The binder covered a surface of YkuJ, a protein from Lactobacillales, where a strand and a helix present hydrophobic side chains among several acidic ones.

Target sequence: MTTSQLVGIIRRLEAMLEDTESEVQVRRFEKEGNERCVITYDAKPETFELLETSTQQVYQFDDVDLVAMEIFELLQD

The binder was a nanobody with this starting sequence: QLQLVESGGGLVQAGGSMRLSCAASRNIINYFMGWHRQAPGKQRELVAKIRDDHTMYADSVKGRFTISRDNTKNTVYLQMNSLKVEDTAVYYCAATSIDTLETYWGQGTQVTVSS

Computed backbone of the complex, before any changes:
Amino acid sequence: MTTSQLVGIIRRLEAMLEDTESEVQVRRFEKEGNERCVITYDAKPETFELLETSTQQVYQFDDVDLVAMEIFELLQD
Amino acid sequence: QLQLVESGGGLVQAGGSMRLSCAASRNIINYFMGWHRQAPGKQRELVAKIRDDHTMYADSVKGRFTISRDNTKNTVYLQMNSLKVEDTAVYYCAATSIDTLETYWGQGTQVTVSS
Repeated sequence: MTTSQLVGIIRRLEAMLEDTESEVQVRRFEKEGNERCVITYDAKPETFELLETSTQQVYQFDDVDLVAMEIFELLQD
Repeated sequence: QLQLVESGGGLVQAGGSMRLSCAASRNIINYFMGWHRQAPGKQRELVAKIRDDHTMYADSVKGRFTISRDNTKNTVYLQMNSLKVEDTAVYYCAATSIDTLETYWGQGTQVTVSS
């Protein structure tokens, strides 16, 4: 049984929330060497921004579960 | 199996408003509900999602579109204001089960914004 991909995503996002010194943080999510999205967390006003690499569309989230699920979906296929 | 039926699409002039509805065949409380759209010649893109009281929006629609839900009617809405020609697309309702991670899609409803 492999390690849960969704759990790994959530842990990375929670690490962004725990960093109180950085105002803005960036994490990249890849599948097989191909970047699928870039997550930017802005501690003020506590939002995640998701850039979908294939479409260049940008999305705003105020909930870690919503952004985690979107990342998970983008890493499938 | 969850079934989703969209309604409310049609023709509207730029600057106008329209409300889409997505009726689900069963309780939606354990689903991530959302709206996607696909314009001619483009990839399908996420527009908005809702879970409980939390929402997300594509930057291109933030401030103009509002997703909401009515659990007593098993229905999700997309209120679209200040419509632009570039909002023209087929809009799809989507539901992703929290338990199984399976995604269910509606048939789509056409929204056409004329200048």

All structures and binding outcomes described here were computed, and none was measured. Residues are numbered sequentially along each chain, without an antibody numbering scheme.

At the start, binder Y57 and D59 paired backbone to backbone with Q60 and V58 of the target strand. On the target helix, binder K49 formed salt bridges with E70 and E73, and binder L101 rested against M69 and F72. Each trial mutated the reference, meaning the best design so far, and only an improvement was carried forward.

Trial 1 made N30D+R51Y+E102K. Of these binder residues, only R51 in CDR2 steadily engaged the target, forming a salt bridge with D65 and lying against L66. The mutations had a neutral influence on predicted binding. Y51 only grazed target L66, but binder K49 and H54 now packed there, perhaps offsetting the lost salt bridge.

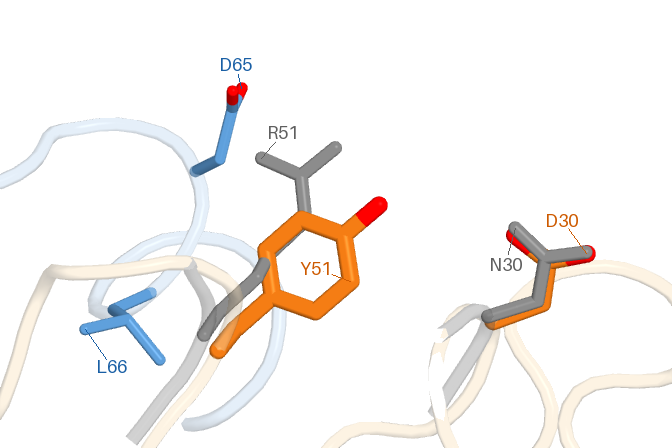
R51Y and N30D are shown with target D65 and L66, with old side chains gray, new ones orange and target residues blue. The close-ups each come from a single predicted structure, whose polar contacts are dashed; the description keeps to bonds found in a majority of the models.

Trial 2 made F32Y+M56D+T96Q. F32 in CDR1 lay against target L66 and M69, M56 in CDR2 against target Y59 and F61, and T96 in CDR3 hydrogen-bonded to target E73. The computed effect was to weaken binding. No reliable pose emerged. Placing a charge against two aromatic rings was a plausible cost, though M56D was not tested alone.

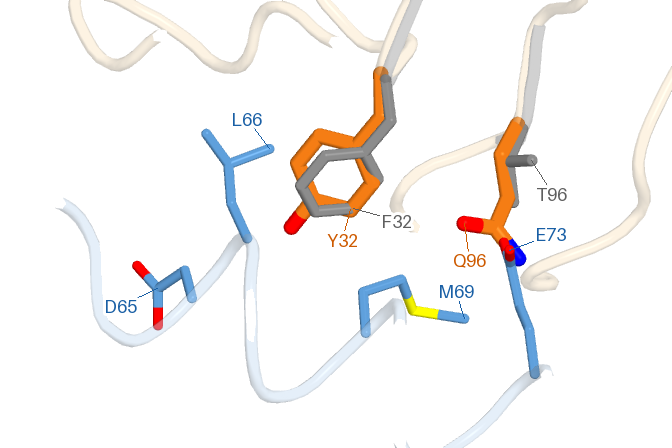
F32Y and T96Q are overlaid on the reference pose beside target D65, L66, M69 and E73.

Trial 3 made I29D+N30D+T100S, at CDR1 and CDR3 positions without lasting target contact. With these in place, modelled binding stayed level. The new residues did not engage the target either, which probably explained the tolerance.

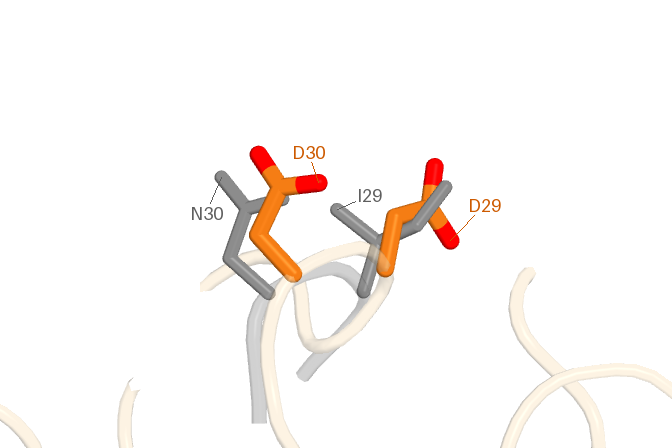
I29D and N30D are shown, with no target residue near enough to draw.

Trial 4 made F32N+K49E+M56I, replacing two hydrophobic contacts and the lysine paired with target E70 and E73. Predicted affinity was lower than the reference's. The variant could not be placed with confidence, but a glutamate facing two glutamates would be expected to repel them, and altered packing may have contributed.

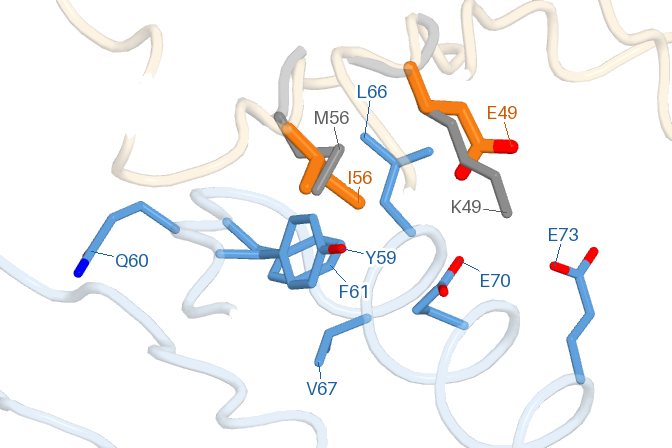
M56I and K49E are overlaid on the reference pose near target Y59, F61, E70 and E73.

Trial 5 made F32Y+A58V. Binder F32 covered target L66 and M69, while A58 in CDR2 sat against target Y59. The interaction was predicted to be about unaffected. Both mutations added little bulk, but the pose was uncertain, so the old packing could not be assumed to survive.

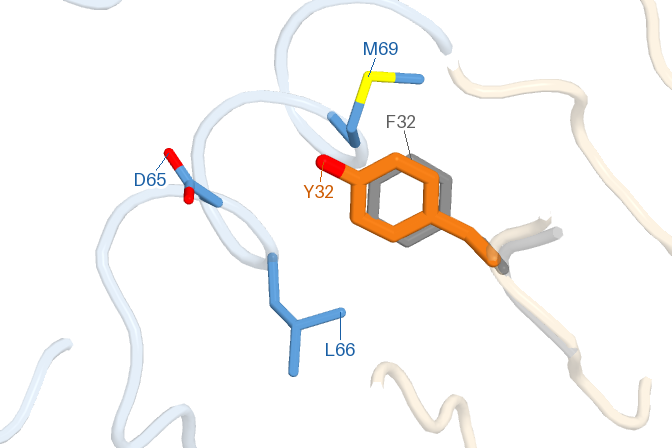
F32Y is shown with target D65, L66 and M69.

Trial 6 made N30D+Y57R. N30 had no steady partner, and Y57 in CDR2 held target Q60 through the backbone. This binder was predicted to bind more strongly and became the reference. R57 kept the backbone bond and D30 remained free, so their direct contacts did not explain the gain. Since N30D had appeared in two neutral trials, a positive charge near an acidic target was the likelier cause.

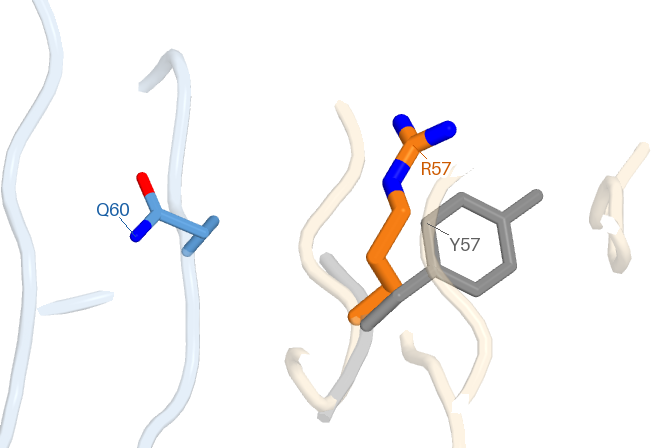
Y57R is shown with target Q60.

Trial 7 made R51K+R57Y. In the new reference, R51 only brushed target L66, while R57 paired with target Q60. The mutations disfavored binding in the model. K51 still brushed L66, but Y57 lacked the backbone bond, and binder H54 lost a hydrogen bond to target D62. This suggested that arginine at 57 helped seat CDR2.

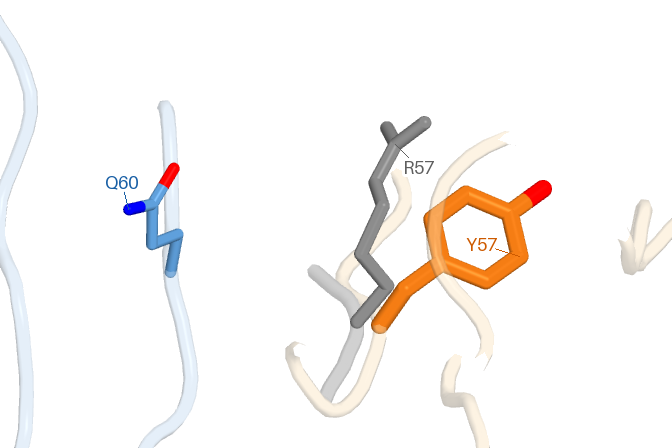
R57Y is shown beside target Q60.

Trial 8 made R57Y+T100D, changing the partner of target Q60 and a CDR3 residue outside the interface. Together they weakened predicted binding. No dependable pose was available, although the result again fitted a preference for arginine at 57.

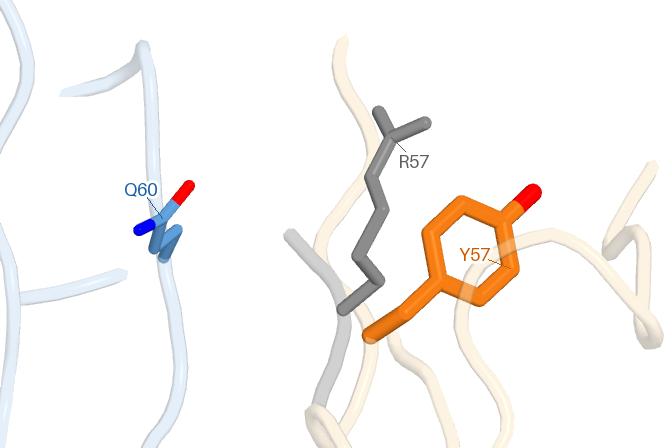
Target Q60 is drawn next to R57Y.

Trial 9 made D53N+R57Y+T96S. D53 in CDR2 had no steady contact, R57 paired with target Q60, and T96 now leaned on target M69. With these mutations, computed binding fell. S96 hydrogen-bonded to target E73 and binder K49 met target L66, but the bonds from position 57 to Q60 and from binder H54 to D62 disappeared. R57Y, common to three weaker variants, was the likely liability.

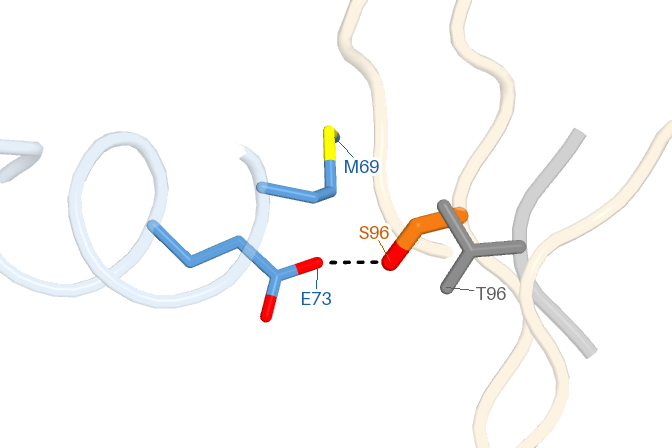
T96S is shown with target M69 and E73.

Trial 10 made R51Y+H54G+I98L. R51 grazed target L66, H54 in CDR2 bonded to target D62 and lay against D63, and I98 in CDR3 had no steady partner. Predicted affinity was far higher, and the variant became the reference. Y51 packed against target L66, while G54 made only light contact and L98 stayed free. Binder T55 gained a hydrogen bond to target D62, R57 gained one to the target Q60 backbone, and binder D59 no longer sat near the like-charged target E49. R51Y had been part of a neutral trial earlier, so glycine may have let the loop settle closer and made the tyrosine useful.

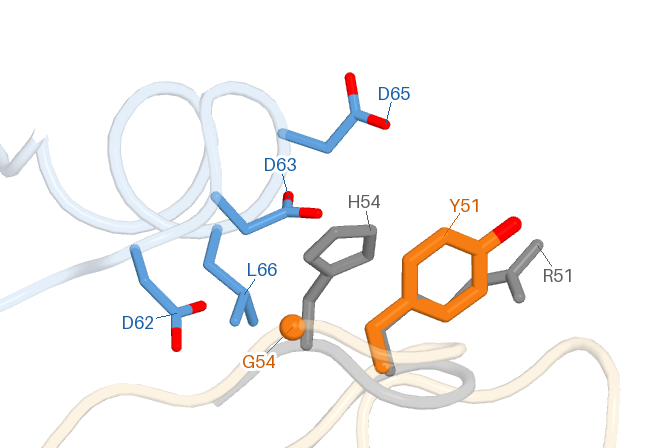
H54G and R51Y are shown with target D62, D63, D65 and L66.

Trial 11 made G54F+T55R+A58Q. G54 skimmed target D62, D63 and L66, T55 held D62 through backbone and side chain, and A58 met target Y59. Under this variant, the modelled interaction was strongly disfavored. No trustworthy pose remained, possibly because three larger side chains crowded a closely fitting stretch.

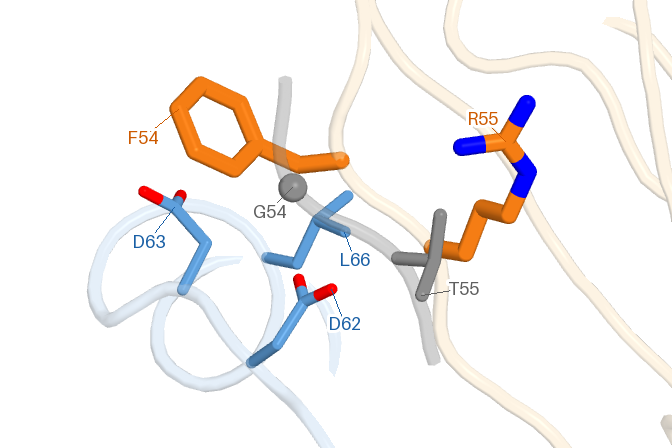
T55R and G54F are shown with target D62, D63 and L66.

Trial 12 made F32W+M56I+R57H. F32 touched target D65, L66 and M69, M56 covered target Y59 and F61, and R57 bonded to target Q60. This binder was predicted to bind far more weakly, and its placement was unresolved. A bulkier ring, a branched replacement for flexible methionine and the loss of arginine could each have contributed.

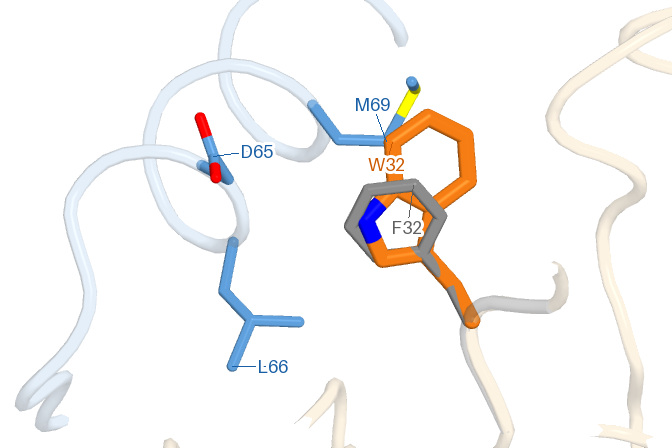
F32W is overlaid on the reference pose beside target D65, L66 and M69.

Trial 13 made I50V+T100D+E102K. I50 in CDR2 lightly touched target L66, and the two CDR3 residues had no steady partners. The mutations favored predicted binding and were carried forward. Their own contacts were unchanged, but binder Y51 now also packed against target D65. The smaller valine may have let its neighbor shift, although no mutation was isolated.

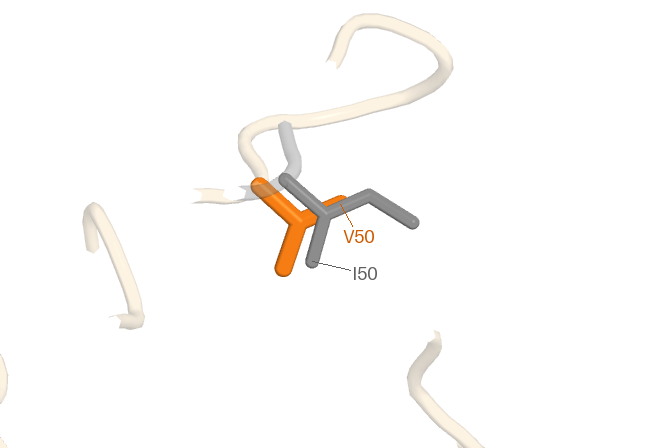
I50V is shown, with no target residue close enough to draw.

Trial 14 made T55I+A58T. T55 hydrogen-bonded to target D62, and A58 rested on target Y59. The computed effect was to weaken binding greatly. I55 kept the backbone bonds but had no hydroxyl to offer D62. T58 kept its packing and bonded to the backbone of target V58, yet binder R57 lost its added bond to Q60 and binder D59 again approached target E49. The missing hydroxyl and a disturbed strand pairing were both plausible causes.

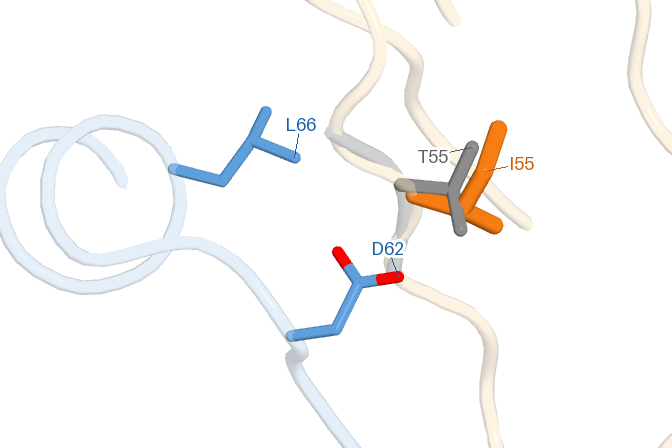
T55I is shown with target D62 and L66.

Trial 15 made M56Y+T96A+T103H. M56 lay across target Y59 and F61, while both CDR3 threonines just reached target E73. With these in place, predicted binding fell sharply. Without a credible pose the cause was unclear, but a rigid ring may not have fitted where methionine did.

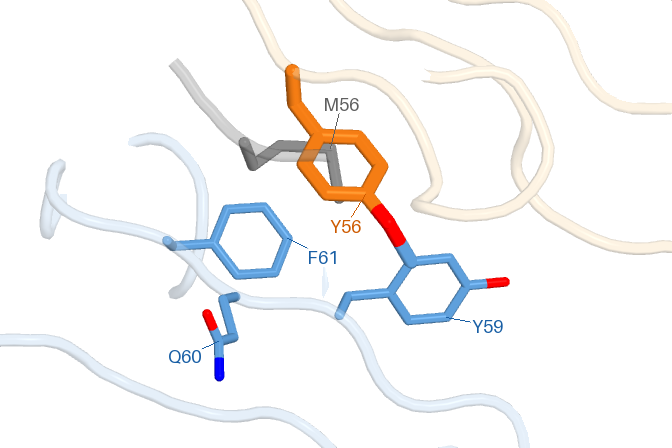
M56Y is shown with target Y59, Q60 and F61.

Trial 16 made Y51D+R57Y+K102E. Y51 packed against target D65 and L66, R57 bonded to target Q60, and K102 had no lasting contact. Predicted affinity was far lower. D51 still touched L66 but sat near target D63 and D65, and Y57 kept only the backbone pairing. Binder D59 gained a bond to target Q60 while approaching target E49. Every mutation made the binder more negative, so repulsion from the acidic surface was a likely cause.

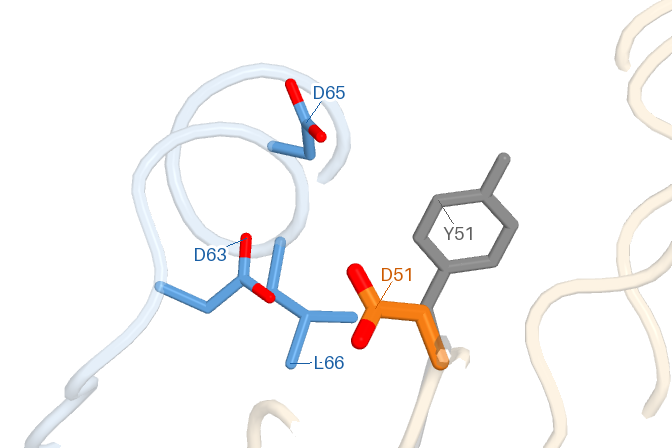
Y51D is shown with target D63, D65 and L66.

The best design came from trial 13 and carried N30D+I50V+R51Y+H54G+Y57R+I98L+T100D+E102K. It was predicted to bind far better than the starting design, with a confidently modelled interface.

Final sequence: QLQLVESGGGLVQAGGSMRLSCAASRNIIDYFMGWHRQAPGKQRELVAKVYDDGTMRADSVKGRFTISRDNTKNTVYLQMNSLKVEDTAVYYCAATSLDDLKTYWGQGTQVTVSS

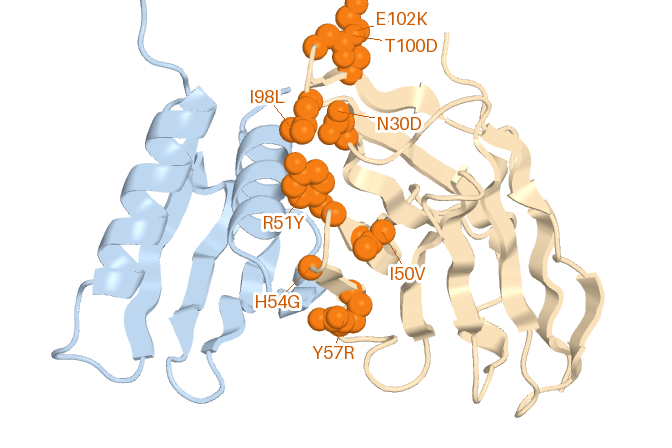
The final complex is shown with the target pale blue, the binder pale orange and side chains that differ from the start as orange spheres.

The predictions favored a binder that ran CDR2 closely along the target strand and adjoining loop, with T55, R57 and framework D59 pairing with the backbones of target D62, Q60 and V58. That arrangement did best with glycine at 54, a hydroxyl at 55, arginine at 57 and a small residue at 58. Binder L46 and flexible M56 covered target Y59. On the helix, the preferred design used aromatic F32 and Y51 and aliphatic L101 to cover target L66, M69 and F72, with positive K49 facing target E70 and E73. Although mutations were only tested in groups, the predictions argued against acidic residues at binder positions 49, 51 and 56, bulky ones at 54 and 55, and replacing M56 or R57.